A tryptophan, the largest of the amino acids, sits in a loop of our target, an L,D-transpeptidase catalytic domain-containing protein from Leptolyngbyaceae. It shares the binding site with leucines, threonines, a histidine and several charged residues. The binder is a 66-residue miniprotein that meets this surface with two helices. Every structure and binding outcome here is computed rather than measured.

Target sequence: MLLFIIGGAMVGLGQRNGLDRYAQALQSSAPLDTSAPSEEPAMGPRAYDTRLVVDLSDRVVYLYRHDKIKARYRVAIGQKGWETPQGNFRIKQMIPHPTWQHPLTDEIFPPGLDNPLGDRWIGFAADTTMKIGFHGTREINSIGKAVSHGCLRMTNQNVRSLYEEVSLGTIVTVRP

Starting binder: DIDNPENKEKNRKEFFAKLDRMHEKFLKILLDLIKKGYSVIALETFIKEFIETTEKYIERNKHLFQ

The two are predicted to dock like this:
């Protein structure tokens, strides 16, 4: 206990900006939202004609409508040790202009410049600690890189476009 | 009012209470990562980020009670 506290209390004078962004990018990036998933399937119209394929090798999400590629978007993916989970999922949560809460400090970031989720949240996997989904970012240099804690980062323009093309229940397949 | 002894002691208590809550949240998340089988690389990254977060919090707030 004491050594842990001392280790946490030691050290350097940091600035608010860059280190905050790294800390904000660390966590699962879940939005602050009290809506619980329903046990009944929440299925919008794009659950039946649309699917997403996240190709981790390409670092691209492919949007299929009626089994044909309609769009493709570059994404940042999970870094080594924090790999984006593979498998088949369905979109469970969609939030425009999400609010974000830092998981360690409980600091609340409304929509805006300091919010790491950008303009949209599209969640498809979750457990008690981690939520995984697509979200926006202002750090456009991260797009195409394996740098996240599992979430799929997109430019704000691209996540807004994707958001209009999917619904709750849209299939998301994550492949190597 | 920042020089008021009662405010200084209140700020000090709140500061350390917040650090305790941050440590509690850190341990809870770390345990969950271990239970879920996250690699040593992931755990090391998370520990480093917690240390950095704590250092930044201390830096930002130590003026409130010194």
């Amino acid at each position: 206990m004491l050594l842990f506290i001392i280790g946490g209390a030691m050290v350097g004078l940091g600035q608010r900006n860059g280190l905050d962004r790294y800390a904000q990018a660390l966590q699962s990036s879940a939005p602050l939202d009290t809506s619980a998933p329903s046990e009944e399937p929440a299925m919008g119209p794009r659950a039946y004609d649309t699917r997403l394929v996240v190709d981790l090798s390409d670092r691209v999400v492919y949007l299929y409508r009626h089994d044909k590629i309609k769009a493709r978007y570059r994404v940042a993916i999970g870094q080594k040790g924090w790999e984006t989970p593979q498998g088949n999922f369905r979109i469970k949560q969609m939030i425009p202009h999400p609010t974000w809460q830092h998981p360690l400090t409980d600091e609340i970031f409304p929509p805006g410049l300091d919010n790491p989720l950008g303009d949209r949240w599209i969640g498809f996997a979750a457990d008690t600690t981690m939520k995984i989904g697509f979200h926006g970012t202002r750090e456009i240099n991260s797009i195409g890189k394996a740098v996240s804690h599992g979430c799929l980062r997109m430019t704000n323009q691209n996540v807004r476009s994707l958001y209009e093309e999917v619904s709750l229940g849209t299939i998301v397949t994550v492949r190597p | 009012d920042i020089d008021n002894p009662e405010n200084k002691e209140k700020n000090r208590k709140e500061f350390f209470a917040k650090l305790d809550r941050m440590h509690e949240k850190f341990l809870k998340i770390l345990l969950d990562l271990i239970k879920k089988g996250y690699s040593v690389i992931a755990l090391e990254t998370f520990i480093k980020e917690f240390i950095e977060t704590t250092e930044k919090y201390i830096e930002r707030n130590k003026h409130l009670f010194q």

At the start, binder Leu33, Tyr38 and Ala42 gather around that tryptophan, target Trp82, while binder Lys25, Phe46 and Phe50 lie against target Leu104. Each candidate makes one or more replacements in the template, meaning the best binder so far, and is judged against it.

## Candidate 1: position 50

Would p.Phe50Leu, in helix 2, make the binder better?

Prediction: Probably not; it looks worse. The phenylalanine rests against target Leu104, whereas the smaller leucine only grazes it and target Ile6. The binder shifts, and its Lys18 loses a hydrogen bond to the backbone of target Thr105. The ring probably fills space that leucine cannot.

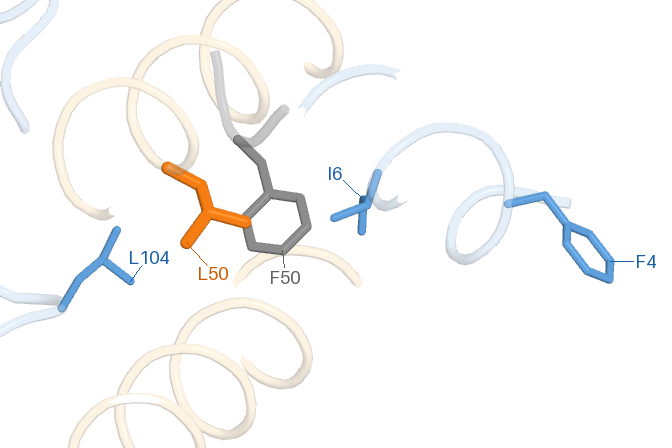
Close-up of p.Phe50Leu, with the old side chain gray, the new one orange, and target Phe4, Ile6 and Leu104 blue. In every panel, a dashed line is a polar contact in that particular model; the description keeps to bonds found in a majority of the models.

## Candidate 2: position 2

Does p.Ile2Leu, in a loop, help the binder hold the target?

Prediction: No, binding stays about the same. The pose moves, but neither of these similar side chains keeps contact with the target. The template retains isoleucine.

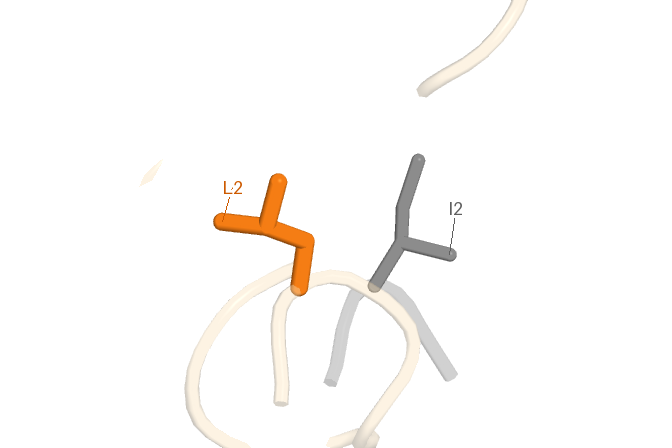
The p.Ile2Leu site, old binder laid onto the new pose, with no target residue close enough to draw.

## Candidate 3: positions 18, 31 and 54

Do p.Lys18Leu and p.Leu31Met in helix 1, with p.Thr54Val in helix 2, leave binding better or worse?

Prediction: Worse. Binder Leu18 still touches target Thr105 but lacks the amino group that bonded to its backbone. Binder position 31 stays out of contact, and Val54 merely brushes target Ile6. As the binder moves, its His23 meets target Leu2 and its Lys56 loses a salt bridge to target Asp20. The lost polar bonds may matter, though no replacement is tested alone.

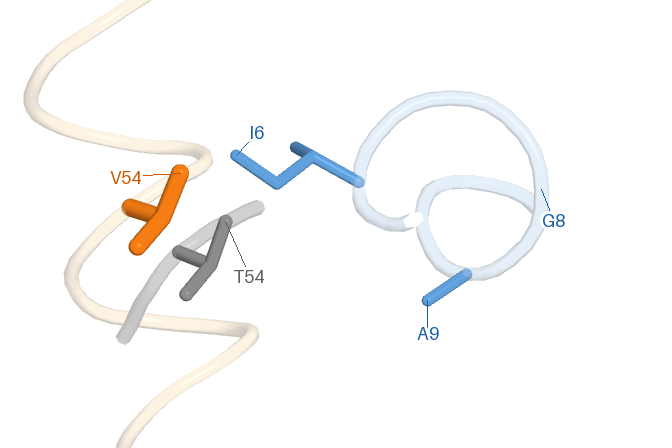
The p.Thr54Val site with target Ile6, Gly8 and Ala9.

## Candidate 4: positions 26 and 42

We need a binder at least as good as the template. Does p.Phe26Tyr with p.Ala42Lys clear that bar?

Prediction: No, it falls far short, and no reliable bound arrangement emerges. In the template, Phe26 on helix 1 skims target Leu104, and Ala42 on helix 2 fits against target Gly81 and Trp82. A long, charged lysine may not fit there, although the tyrosine could also contribute.

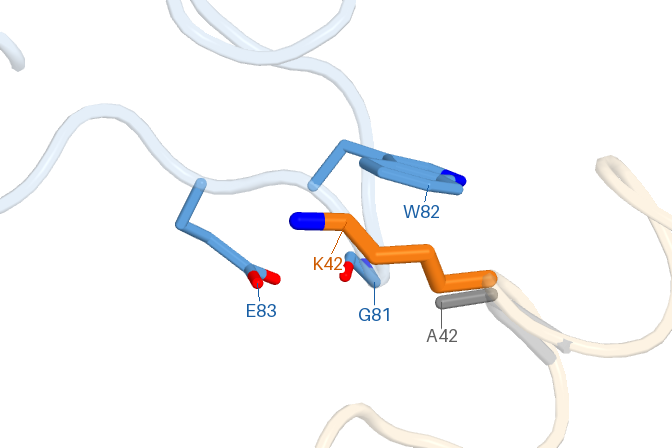
The p.Ala42Lys site, laid onto the template's pose, with target Gly81, Trp82 and Glu83.

## Candidate 5: position 25

Would p.Lys25Tyr, in helix 1, improve the binder?

Prediction: Probably not; it looks worse. Both side chains lie against target Leu104 and Asp106, but the pose changes and the salt bridge to that aspartate becomes a hydrogen bond. This acidic strand residue seems to prefer a positive partner.

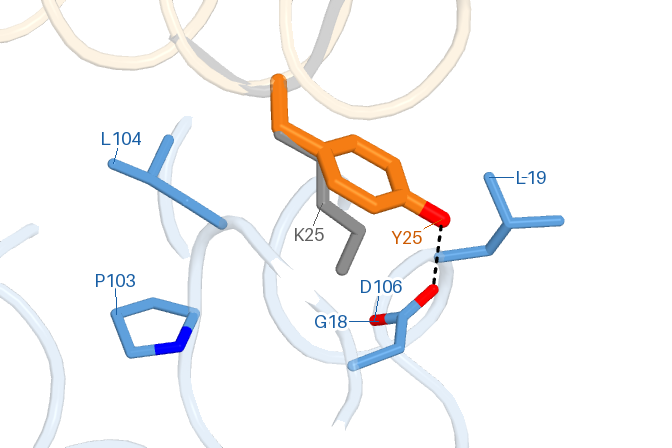
The p.Lys25Tyr site, old binder laid onto the new pose, with target Pro103, Leu104 and Asp106.

## Candidate 6: position 46

Does p.Phe46His, in helix 2, strengthen binding?

Prediction: No, it binds far worse and cannot be placed with confidence. The phenylalanine contacts target Leu26 and Leu104. Histidine is smaller and more polar, presumably a poor match for two oily leucines.

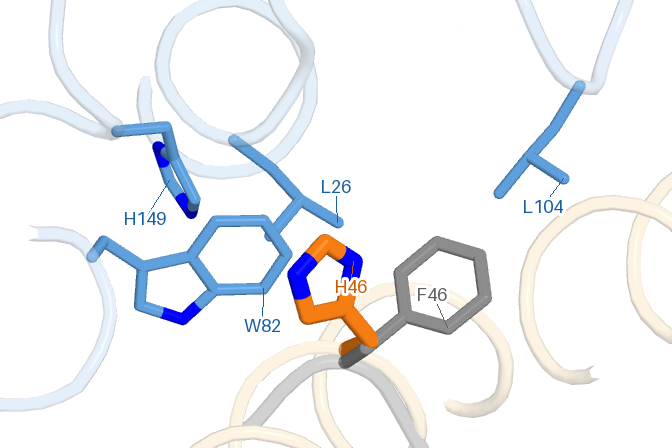
The p.Phe46His site, laid onto the template's pose, with target Leu26, Trp82, Leu104 and His149.

## Candidate 7: positions 38 and 42

Is binding better or worse with p.Tyr38Val and p.Ala42Ile?

Prediction: Much worse, with no dependable pose. The template's Tyr38, in the loop between the helices, joins its Ala42 against target Trp82. Valine removes an aromatic surface, while isoleucine adds bulk where a methyl group fitted. Either could spoil the fit.

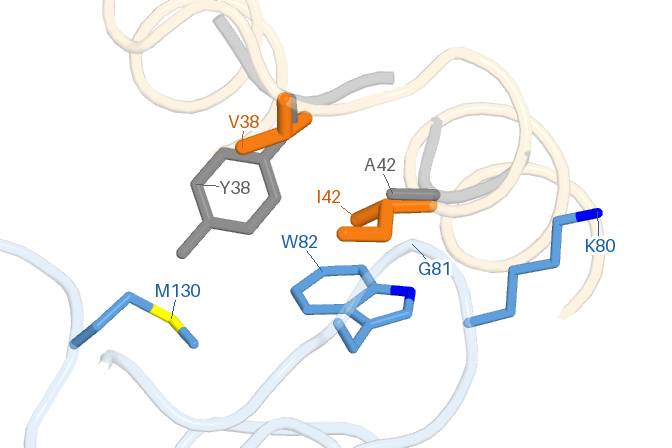
The p.Ala42Ile and p.Tyr38Val sites, laid onto the template's pose, with target Gly81, Trp82 and Met130.

## Candidate 8: positions 39 and 45

Does a binder with p.Ser39His in the loop and p.Thr45Tyr in helix 2 at least match the template?

Prediction: No, it misses by a wide margin. Histidine, like serine, hardly reaches target Gly81. Threonine grazes target Trp82, but tyrosine leans on target Tyr22 instead, and binder Glu49 loses its hydrogen bond to target His149. The added bulk may explain why the binder shifts.

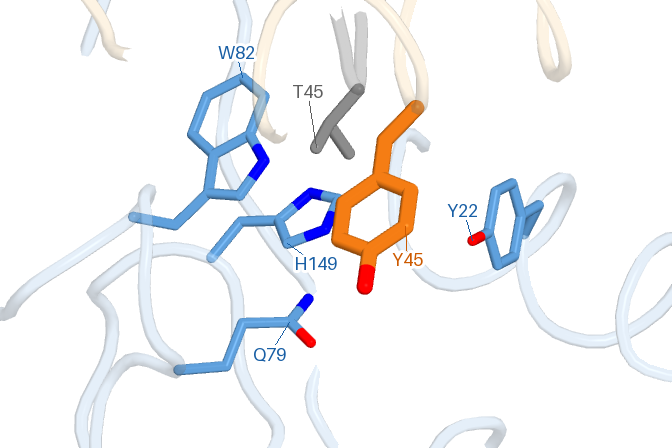
The p.Thr45Tyr site with target Tyr22, Gln79, Trp82 and His149.

## Candidate 9: position 51

Would p.Ile51Val, in helix 2, make a better binder?

Prediction: Probably not; it looks unchanged. In a shifted pose, a faint touch on target Gly7 gives way to packing against target Met10. The exchange brings no evident gain, so isoleucine stays.

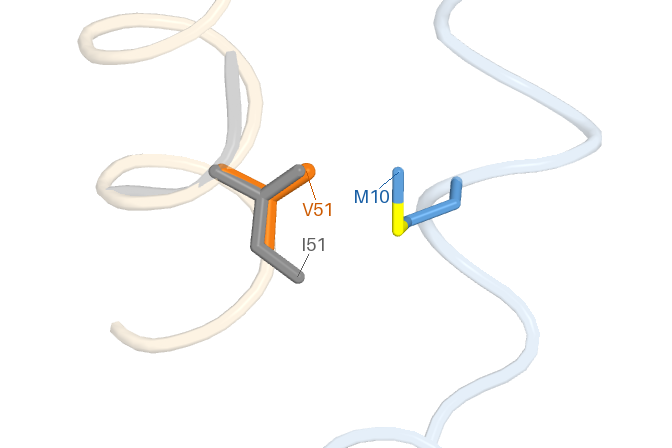
The p.Ile51Val site, old binder laid onto the new pose, with target Met10.

## Candidate 10: positions 22, 56 and 59

Do p.Met22Ile, p.Lys56Glu and p.Glu59Ser together improve binding?

Prediction: Yes, binding goes up. On helix 1, isoleucine keeps methionine's contact with target Thr105 and adds target Leu104. On helix 2, position 56 trades its salt bridge with target Asp20 for glancing contacts with target Gln15 and Leu19, and position 59 lets go of target Leu13. The added hydrophobic packing may outweigh those losses, but the effects cannot be separated. All three replacements enter the template.

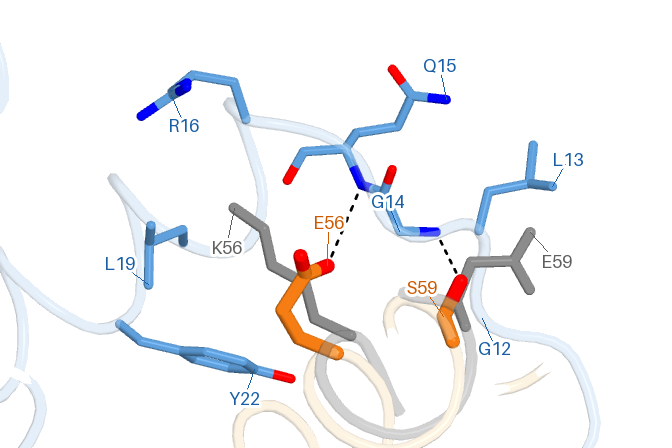
The p.Lys56Glu and p.Glu59Ser sites with target Leu13, Gln15 and Leu19.

## Candidate 11: positions 50 and 58

Do p.Phe50Ile and p.Ile58Leu, both in helix 2, leave binding better or worse than the new template's?

Prediction: Far worse. The binder moves, its position 50 leaves target Leu104 for target Met10, and its position 58 loses a light touch on target Ala9. As with leucine at position 50, the missing ring is a plausible cause, though here it is not isolated.

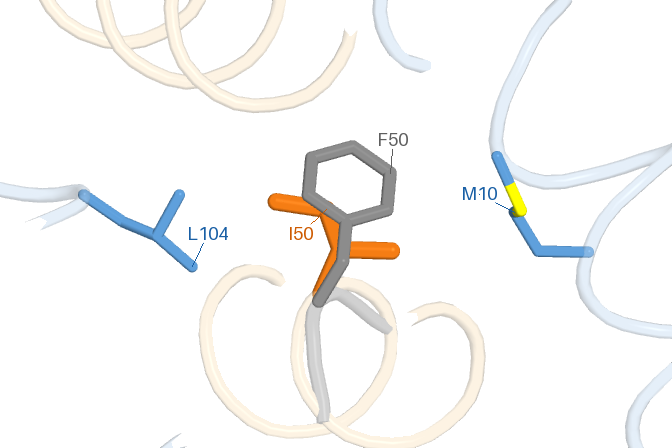
The p.Phe50Ile site, old binder laid onto the new pose, with target Met10 and Leu104.

## Candidate 12: positions 27, 29 and 49

Can a binder carrying p.Leu27His, p.Ile29Glu and p.Glu49Ser equal the template?

Prediction: No, it falls far below and finds no convincing pose. On the template's helix 1, Leu27 has no lasting target contact, while Ile29 skims target Pro103, Leu104 and Thr129. On helix 2, Glu49 touches target Ala25 and hydrogen-bonds to target His149. Serine may be too short for that bond, and two polar residues in place of hydrophobic ones could disturb the binder's fold.

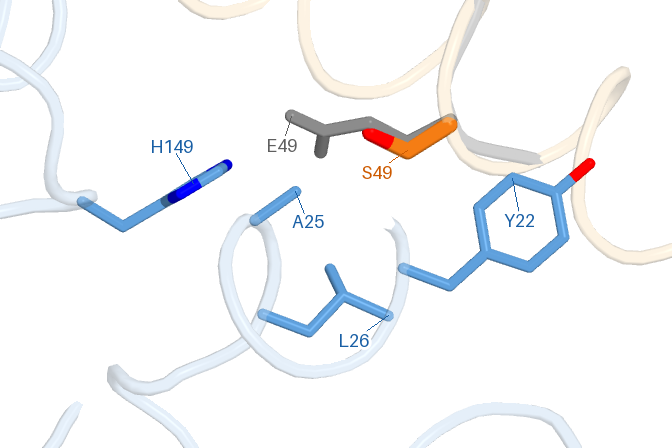
The p.Glu49Ser site, laid onto the template's pose, with target Ala25, Leu26 and His149.

## Candidate 13: position 46

Would p.Phe46Met make the binder better?

Prediction: Probably not; it looks far worse. Methionine settles against target Trp82 instead of target Leu26, and binder Lys25 loses its packing against target Asp106. Taken with histidine's result, this suggests that the site favors a ring that is both broad and nonpolar.

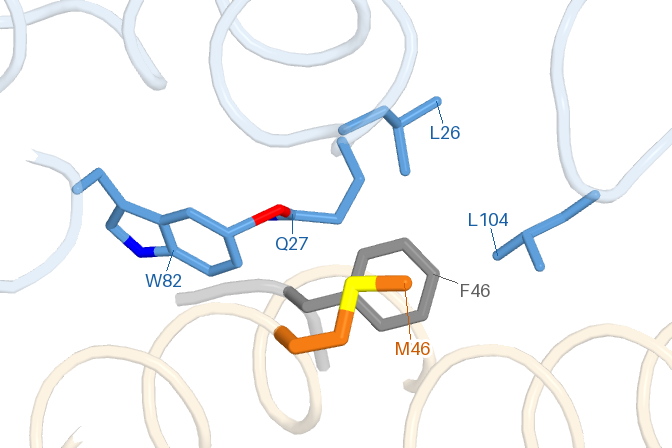
The p.Phe46Met site with target Leu26, Trp82 and Leu104.

## Candidate 14: position 32

Does p.Asp32Ala, in helix 1, tighten binding?

Prediction: Yes, binding improves. Aspartate hydrogen-bonds to target Thr129, which alanine scarcely reaches. The binder resettles, its Ile29 gaining packing against target Pro103 as its Lys25 loses packing against target Asp106. Alanine favors helices and avoids the cost of stripping water from a charge, which may repay the lost bond. This becomes the template.

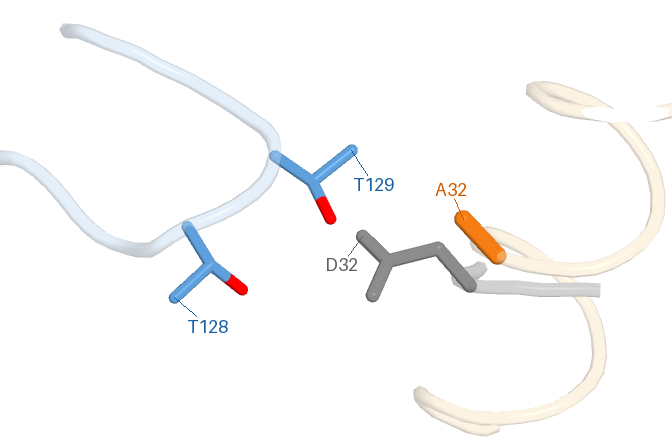
The p.Asp32Ala site with target Thr128 and Thr129.

## Candidate 15: positions 36 and 57

Is binding better or worse after p.Lys36Gln in helix 1 and p.Tyr57Gln in helix 2?

Prediction: Better. Binder Gln36 stays against target Asp127, giving up lysine's salt bridge there but hydrogen-bonding to target Thr128. Position 57 swaps a faint contact with target Tyr22 for one with target Thr105. In the adjusted pose, binder Tyr38 hydrogen-bonds to target Asp127, and binder Lys25 again lies against target Asp106.

Meanwhile, binder Lys18 loses its packing against target Thr105, and binder Ala42 its backbone hydrogen bond to target Trp82. The new bonds may tip the balance, but neither replacement earns the credit alone. Both are carried forward.

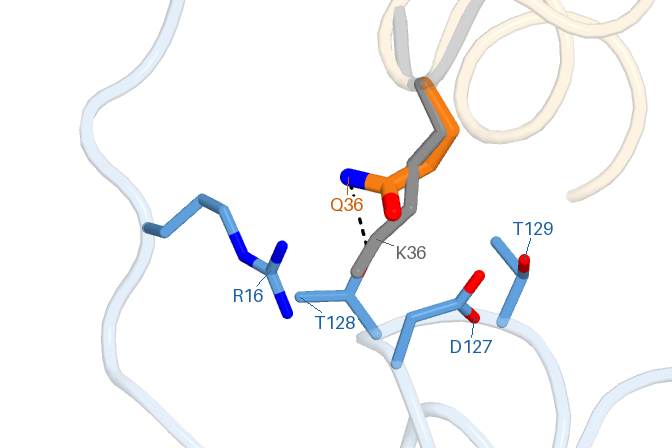
The p.Lys36Gln site, old binder laid onto the new pose, with target Asp127, Thr128 and Thr129.

## Candidate 16: positions 41 and 49

With p.Ile41Glu and p.Glu49Asp in helix 2, is the binder at least as good as the template?

Prediction: No, it falls short. Binder Glu41 keeps isoleucine's contact with target Lys80 and adds a salt bridge, while binder Asp49 still hydrogen-bonds to target His149. The pose moves, but these contacts do not explain the decline.

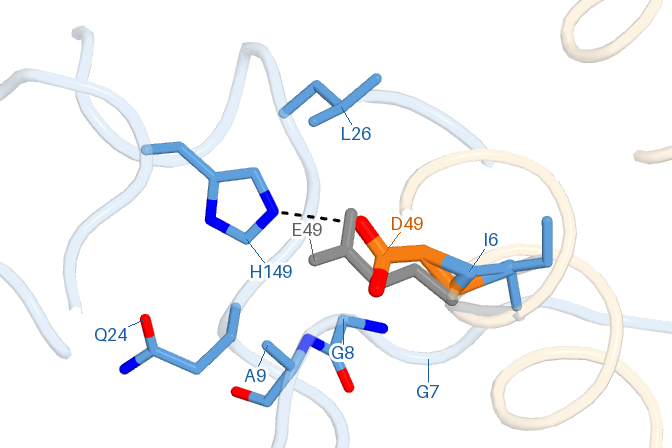
The p.Glu49Asp site, old binder laid onto the new pose, with target Gln24, Leu26 and His149.

## Candidate 17: positions 49, 51 and 54

Would p.Glu49Lys, p.Ile51Arg and p.Thr54Phe, all in helix 2, improve the binder?

Prediction: Probably not; it looks much worse. Lysine loses the bond to target His149, and positions 51 and 54 have no steady target partner before or after. In the altered pose, binder Ile29 parts from target Pro103, and binder Gln36 and Tyr38 lose their respective packing and hydrogen bond with target Asp127. Charge reversal is a plausible cause, though not an isolated one.

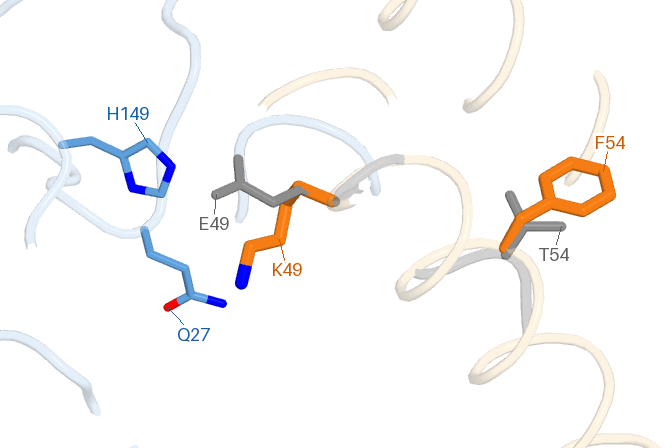
The p.Glu49Lys and p.Thr54Phe sites, old binder laid onto the new pose, with target Gln27 and His149.

## Candidate 18: positions 31, 32 and 60

Do p.Leu31Pro, p.Ala32Glu and p.Arg60Val strengthen binding?

Prediction: No, binding is far weaker. Valine removes a salt bridge from helix 2 to target Glu107, and position 32 moves from grazing target Thr129 to resting on target Tyr22. The displaced binder also loses packing between its Gln36 and target Asp127, and between its Phe50 and target Leu104. Proline, like the leucine it replaces, has no steady target contact, but it may distort helix 1. Any of the three could contribute.

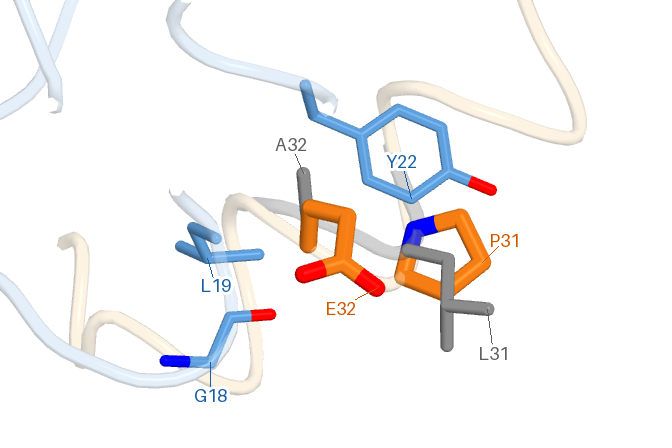
The p.Ala32Glu and p.Leu31Pro sites, old binder laid onto the new pose, with target Gly18, Leu19 and Tyr22.

## What the predictions favor

Candidate 15 is the best design overall, predicted to be far better than the start, with a confidently modelled interface. It carries p.Met22Ile, p.Asp32Ala, p.Lys36Gln, p.Lys56Glu, p.Tyr57Gln and p.Glu59Ser.

Final binder: DIDNPENKEKNRKEFFAKLDRIHEKFLKILLALIKQGYSVIALETFIKEFIETTEEQISRNKHLFQ

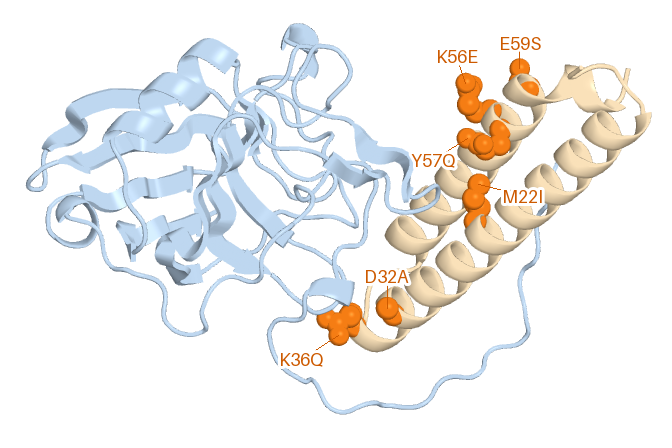
The final complex, with the target pale blue, the binder pale orange, and side chains that differ from the start as orange spheres.

The predictions favor close hydrophobic cover for the target's loops. Binder Leu33, Tyr38 and a small Ala42 surround target Trp82. Binder Ile22, Phe50 and Thr53 cover target Leu104, binder Ile29 meets target Pro103, and binder Phe46 meets target Leu26. Phenylalanine outperforms every alternative tried at positions 46 and 50.

Around these patches, single replacements support a positive binder Lys25 opposite target Asp106, and alanine over aspartate at binder position 32. With less direct evidence, the models also favor hydrogen bonds from binder Gln36, Tyr38 and Glu49 to target Thr128, Asp127 and His149 respectively, and a salt bridge from binder Arg60 to target Glu107.

They argue against removing either phenylalanine ring or the charge at binder position 25. From combined replacements only, they also discourage bulk at binder positions 39, 42 and 45, a charge at 29, a shorter or positive side chain at 49, and proline within helix 1.